Shaping an antibody against a pyridoxamine 5'-phosphate oxidase family protein

How can an antibody grip a surface where alanines on a helix offer little to hold, and neighbouring strands mix greasy, hydroxyl-bearing and charged side chains? That is the problem posed by this pyridoxamine 5'-phosphate oxidase family protein from uncultured Planktomarina sp. All structures and effects on binding described here are computed, not measured.

The target, possibly one domain of the protein: MLNASAIDCIERVRLGFAASVTPKCRPSVPPKGTFVVLDGRMLAFGAICSPGTSSNIGHSQELEVNFVDNFTCKGWRIRGTTSVLRRGSAAFDAFYPQSQAFWVDLAGRINAIVALYKDKFAQMYP

The starting antibody Fv: VH: EVQLVESGGGLVQPGGSLRLSCAASGFTFSSYYMSWVRQAPGKGLEWVANINNNGGSTYYLDSLKGRFTISRDNAKNSLYLQMNSLRAEDTAVYYCARIDISRLLGMDPWGQGTLVTVSS VL: DIQMTQSPSSLSASVGDRVTITCRASQGIDYFLAWYQQKPGKAPKLLLYAASRLQSGVPSRFSGSGSGTDFTLTISSLQPEDFATYYCQQSESTPFTFGQGTKVEIK

HC and LC mark the antibody's heavy and light chains, and residues without either label belong to the target. Numbering runs sequentially along each chain. Each round is compared with the parent, the best design so far.

Problem: What does HC L105K do in CDR-H3?

Solution: The variant ranks far lower, and the parent stays. HC Leu105 rests on Ala90 and Ala91, whereas the lysine variant cannot be placed reliably. These helix alanines probably offer nothing to compensate for burying a charge.

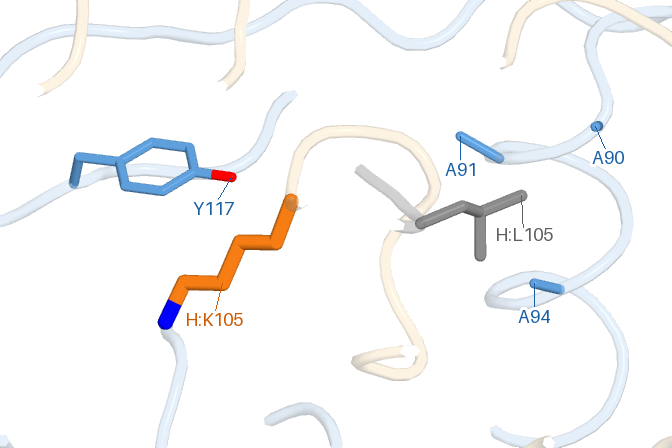
HC L105K is overlaid on the parent's pose near Ala90, Ala91 and Ala94, with the old side chain gray, the new one orange and target residues blue. These views use one predicted model apiece and draw its polar contacts as dashes; the text follows the consensus of the predictions, so the two can differ.

Problem: How does HC R103Y, in the same loop, fare?

Solution: It is predicted to be beneficial and joins the parent. Arginine and tyrosine both only graze Tyr117, so the contacts do not explain the gain.

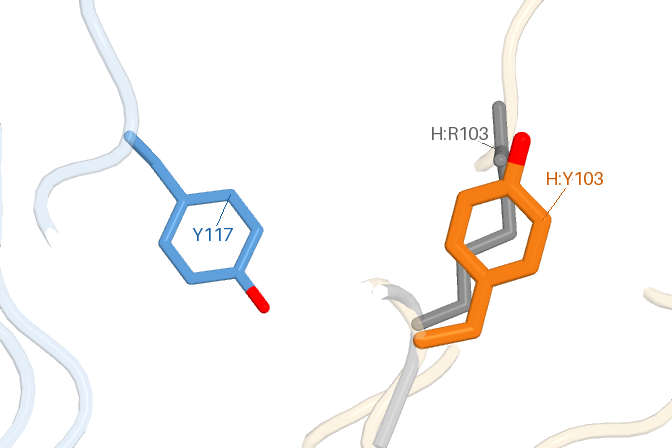
HC R103Y is shown beside Tyr117.

Problem: What follows from LC Y31D in CDR-L1 with LC T94Y in CDR-L3?

Solution: The modelled interaction gets stronger, and both are kept. LC Tyr31 lay against His59 and Val84, hydrogen bonding to the Val84 backbone. The aspartate stays against His59 and hydrogen bonds to it and to Ser83, which LC Arg53 releases. LC Tyr94 reaches Ala90, where threonine had no lasting contact. Either the polar pairing or the added packing could be responsible.

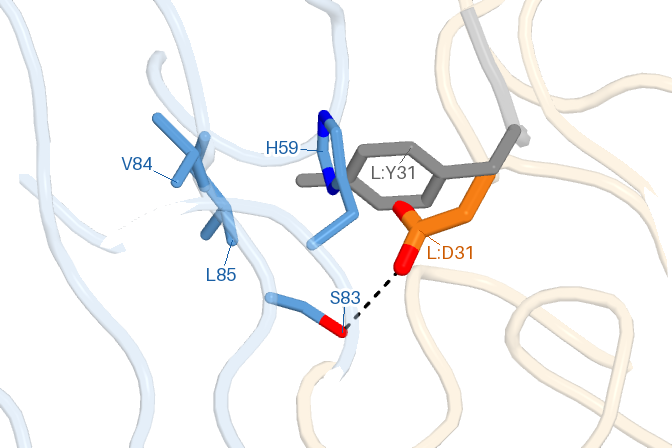
LC Y31D is shown with His59, Ser83, Val84 and Leu85.

Problem: What happens with HC L105T plus LC D31S, R53S and S93G?

Solution: The design ranks far lower, takes a different pose and is dropped. The shorter side chains lose the hold of HC Leu105 on the alanines, of LC Asp31 on His59 and Ser83, and of LC Arg53 on Thr81, Thr82 and Tyr117. LC position 93 skims Ala90 either way. No single loss can be blamed.

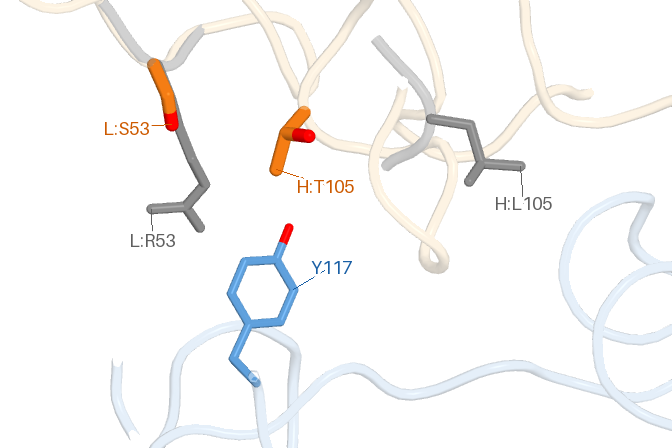
LC R53S and HC L105T appear near Tyr117, with the old binder overlaid on the new pose.

Problem: How do HC I101L and L104I with LC R53M and F96L compare?

Solution: They are predicted to be strongly deleterious and are discarded. HC Leu101 retains Ala94 and Phe95 but loses Leu38, while HC position 104 moves from Leu85 to Tyr117. LC Met53 still touches Tyr117 but cannot replace arginine's hydrogen bonds to Thr81 and Thr82. LC Leu96 falls short of Ala90, and the HC Ser102 backbone bond to Tyr117 disappears. Hydrophobic character alone seems insufficient without the matching shape and polar bonds.

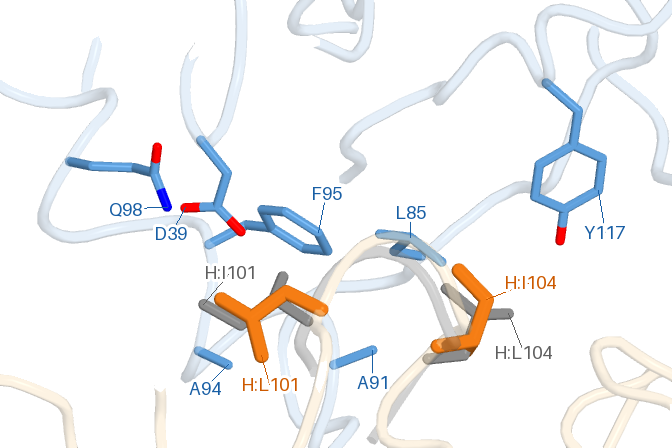
HC I101L and L104I are shown among Leu85, Ala94, Phe95 and Tyr117.

Problem: What is the effect of the framework substitution LC Y49L?

Solution: The modelled interaction gets weaker, so the tyrosine stays. Its ring lies against Tyr117, a contact leucine does not maintain. HC Tyr103 now meets Tyr117, apparently without making up the loss.

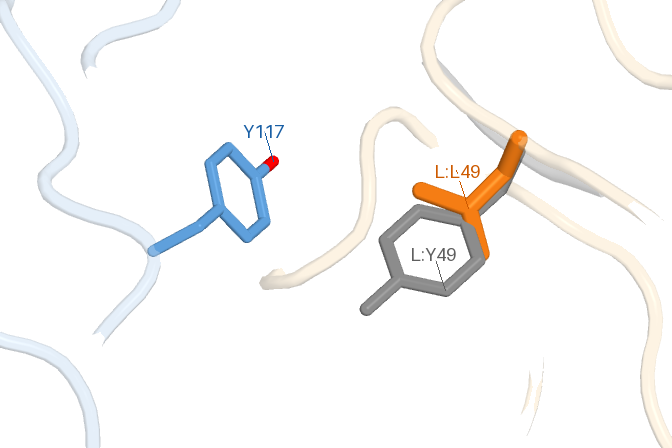
LC Y49L is shown next to Tyr117.

Problem: What does HC S102T do in CDR-H3?

Solution: It is predicted to be neutral and is not adopted. Threonine gives up serine's hydrogen bond to Asp39 but preserves the packing on Met42 and the backbone bond to Tyr117. The Asp39 bond therefore looks dispensable.

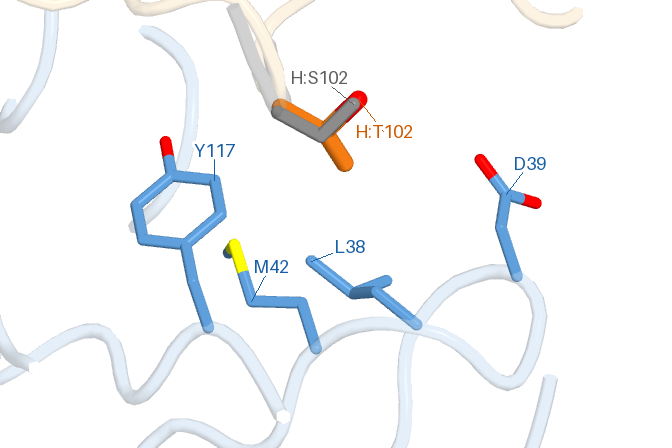
HC S102T is shown with Asp39, Met42 and Tyr117.

Problem: And HC S102T combined with LC E92Y in CDR-L3?

Solution: The pair ranks level with the parent, which stands. HC Thr102 hydrogen bonds to Arg41 in place of Asp39. LC Tyr92 adds packing on Ser89 and keeps glutamate's backbone bond to Ala90, which needs no particular side chain.

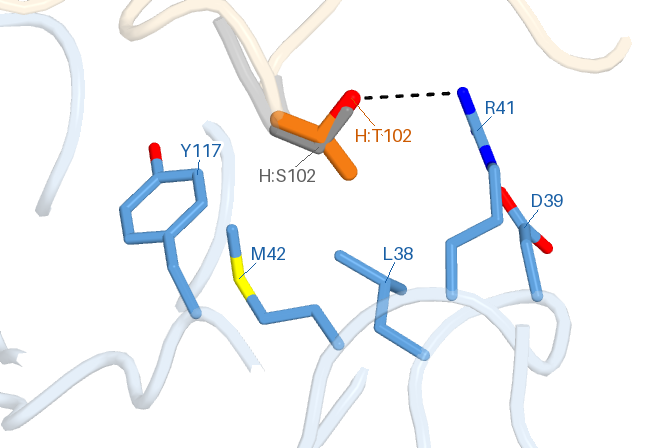
HC S102T is shown with Asp39, Arg41, Met42 and Tyr117.

Problem: What about LC E92Y with HC Y33W in CDR-H1?

Solution: The modelled interaction holds steady, and neither is kept. Tryptophan covers Ala94 as tyrosine did, so the larger ring finds no new partner. LC Tyr92 again adds Ser89.

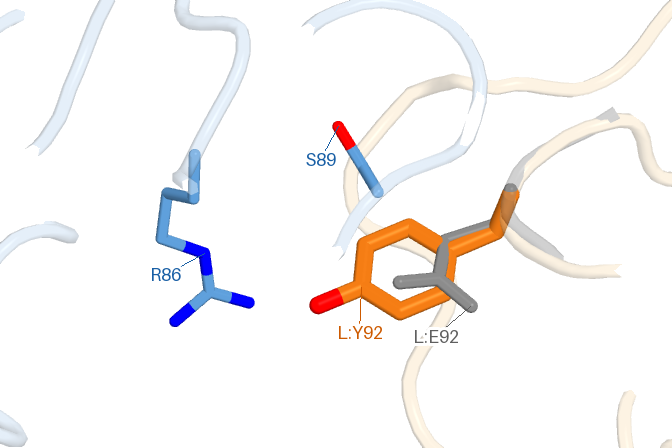
LC E92Y is shown with Arg86 and Ser89.

Problem: How does HC I101V pair with HC S102T?

Solution: The combination is predicted to be neutral, leaving the parent in place. Valine holds Ala94 and Phe95 but loses Leu38, which HC Thr102 picks up while releasing Asp39. A smaller branched side chain seems adequate in this setting.

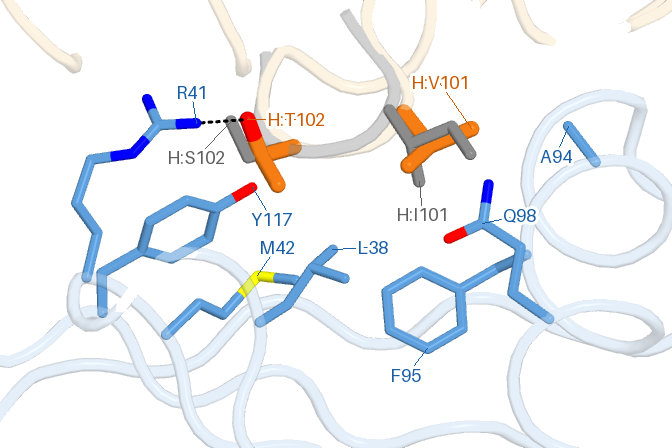
HC I101V and S102T are shown among Leu38, Met42, Ala94 and Phe95.

Problem: What comes of HC N53Q in CDR-H2 with LC S91V in CDR-L3?

Solution: The rank is essentially unchanged, and the parent remains. Glutamine just reaches Gln98, where asparagine had no stable partner, and valine brushes Ala90 as serine did. Both positions appear peripheral. LC Asp31 also loses its hydrogen bond to His59, while LC Arg53 regains Ser83.

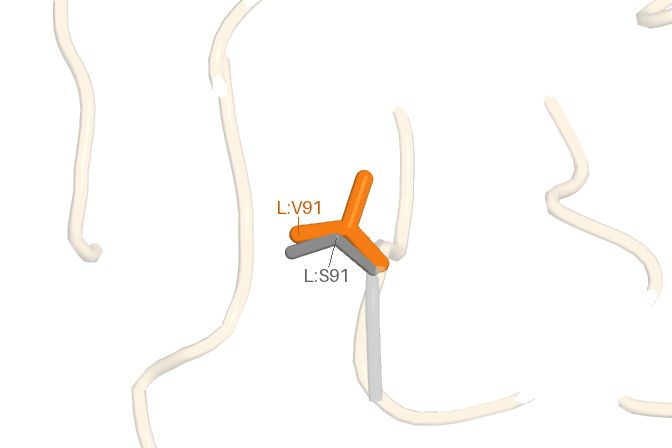
LC S91V is shown with no target residue close enough to draw.

Problem: What results from HC S102L plus LC D31K, F32M and S93T?

Solution: The set is predicted to be neutral and is not retained. HC Leu102 trades Met42 and the Asp39 hydrogen bond for packing on Leu38, Asp39 and Arg41, keeping its backbone bond to Tyr117. LC Lys31 leaves His59 and Ser83 to bond with Gln61 and the Thr82 backbone. LC Met32 holds Leu85 but loses Ser89 and Ala91, and LC Thr93 leaves Ala90. The salt bridge from LC Asp30 to Arg86 also goes. Gains and losses may cancel.

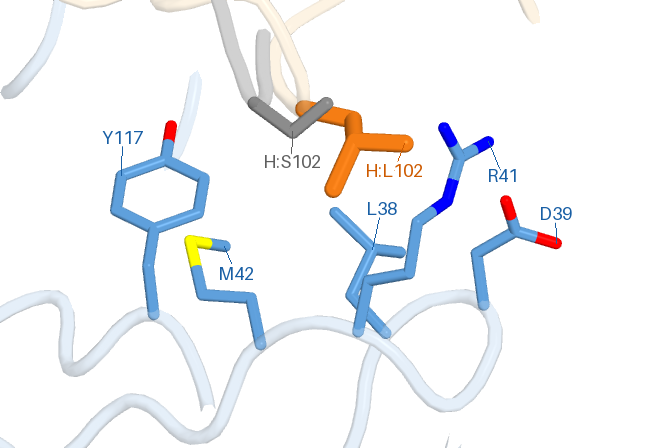
HC S102L is shown with Leu38, Asp39, Arg41 and Met42.

Problem: Where do HC Y33H and LC D31N leave the design?

Solution: It ranks lower, and both are dropped. The smaller histidine ring hardly reaches Ala94, and asparagine keeps the Ser83 bond but loses His59. HC Leu104 also slips from Leu85 to Tyr117. Either substitution could account for the decline.

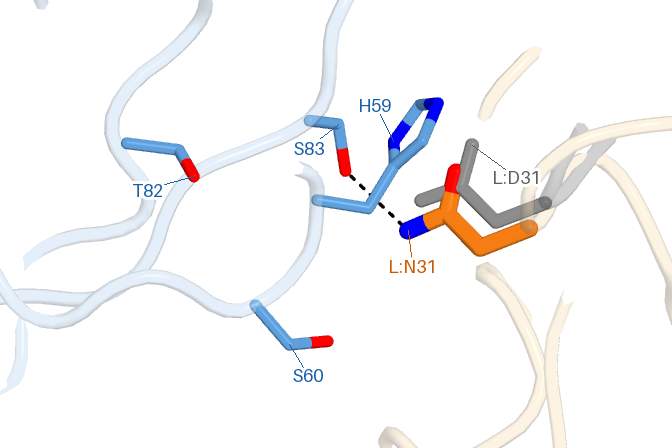
LC D31N is shown with His59 and Ser83.

Problem: What does LC E92Y do alone?

Solution: It is predicted to be neutral, so glutamate stays. The backbone bond to Ala90 persists, and the ring's packing on Ser89 brings no evident advantage.

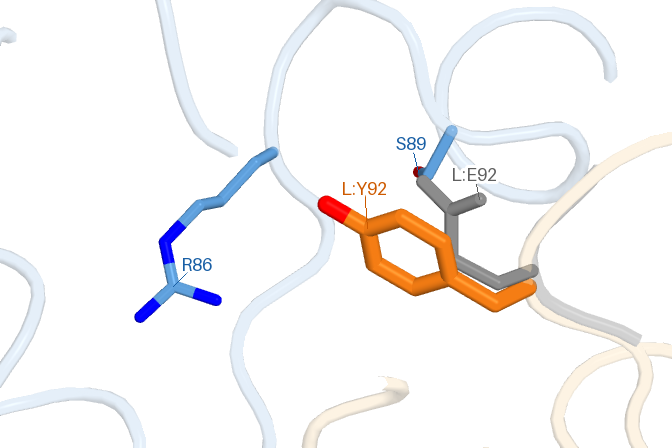
LC E92Y is shown beside Arg86 and Ser89.

Problem: How do HC N53Q and S102T fare with LC F32H and Y94I?

Solution: The modelled interaction gets stronger, and this becomes the parent. LC His32 keeps phenylalanine's contact with Leu85, gives up Ser89 and Ala91, and adds a hydrogen bond to the Val84 backbone. HC Thr102 exchanges the Asp39 bond for bonding and packing with Arg41. HC Gln53 has no lasting contact, and LC Ile94 loses Ala90. Since HC S102T was neutral alone, the histidine's bond is a plausible contributor, though it is never tested separately.

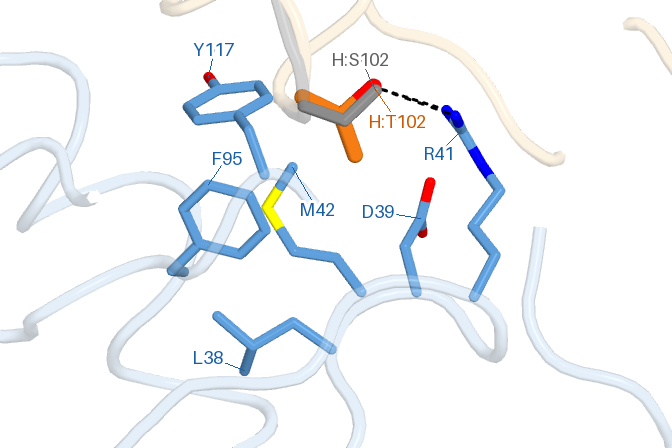
HC S102T is shown with Asp39, Arg41, Met42 and Tyr117.

Problem: What do HC I101W and L104T do in CDR-H3?

Solution: They are predicted to be deleterious and are not kept. HC Ile101 sat against Asp39, Ala94 and Phe95, whereas tryptophan lies on Arg41 and Met42, perhaps too bulky for the original spot. HC Thr104 gives up Leu85 and only skirts Ser83 and Tyr117. Both nonpolar anchors are disturbed, so their effects cannot be separated.

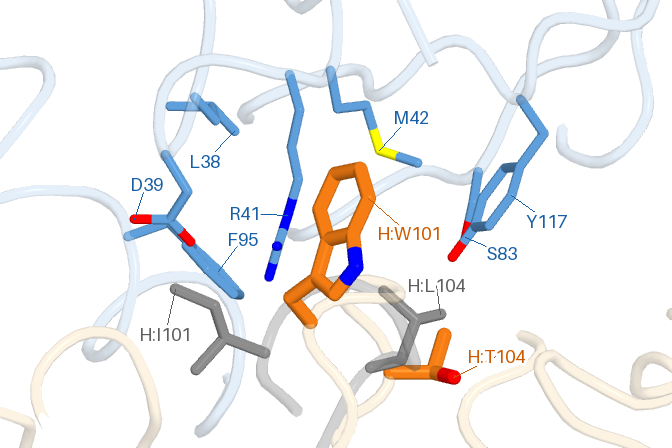
HC I101W and L104T are shown among Arg41, Met42, Ser83, Phe95 and Tyr117.

The best design carries HC N53Q, S102T and R103Y with LC Y31D, F32H and T94I. It ranks far above the start, and its predicted interface is moderately confident.

Its sequence: VH: EVQLVESGGGLVQPGGSLRLSCAASGFTFSSYYMSWVRQAPGKGLEWVANINQNGGSTYYLDSLKGRFTISRDNAKNSLYLQMNSLRAEDTAVYYCARIDITYLLGMDPWGQGTLVTVSS VL: DIQMTQSPSSLSASVGDRVTITCRASQGIDDHLAWYQQKPGKAPKLLLYAASRLQSGVPSRFSGSGSGTDFTLTISSLQPEDFATYYCQQSESIPFTFGQGTKVEIK

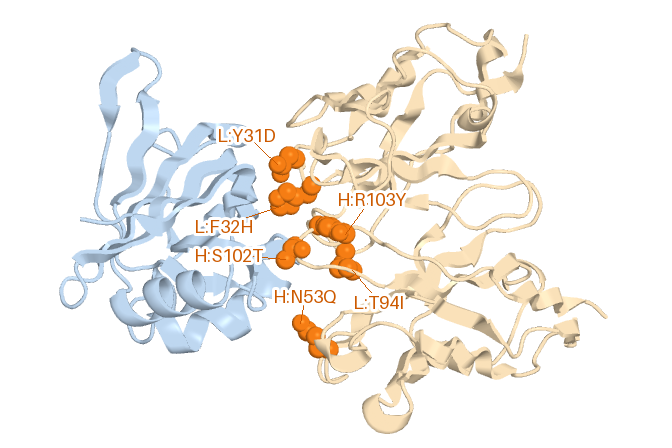
The final complex has the target in pale blue, the binder in pale orange and side chains that differ from the start as orange spheres.

What does this target want from a binder? The predictions favor fitted aliphatic side chains in CDR-H3: isoleucine or valine at HC 101 against Ala94 and Phe95, HC Leu104 on Leu85, and HC Leu105 on Ala90 and Ala91. They also favor a large aromatic ring at HC 33 over Ala94, LC Phe96 on Ala90, LC Tyr49 on Tyr117, and tyrosine over arginine at HC 103.

Around this packing, the best model places polar partners. HC Asp100 pairs with Arg41 and LC Asp30 with Arg86, while LC Asp31 meets His59 and Ser83, LC His32 bonds to Val84, and LC Arg53 bonds along Thr81 to Ser83. HC 102 and LC 92 bond through their backbones and tolerate the side chains tried. The predictions argue against lysine at HC 105 and leucine at LC 49. Less certainly, because these changes came in groups, they discourage tryptophan at HC 101, polar replacements at HC 104 and removing LC Arg53.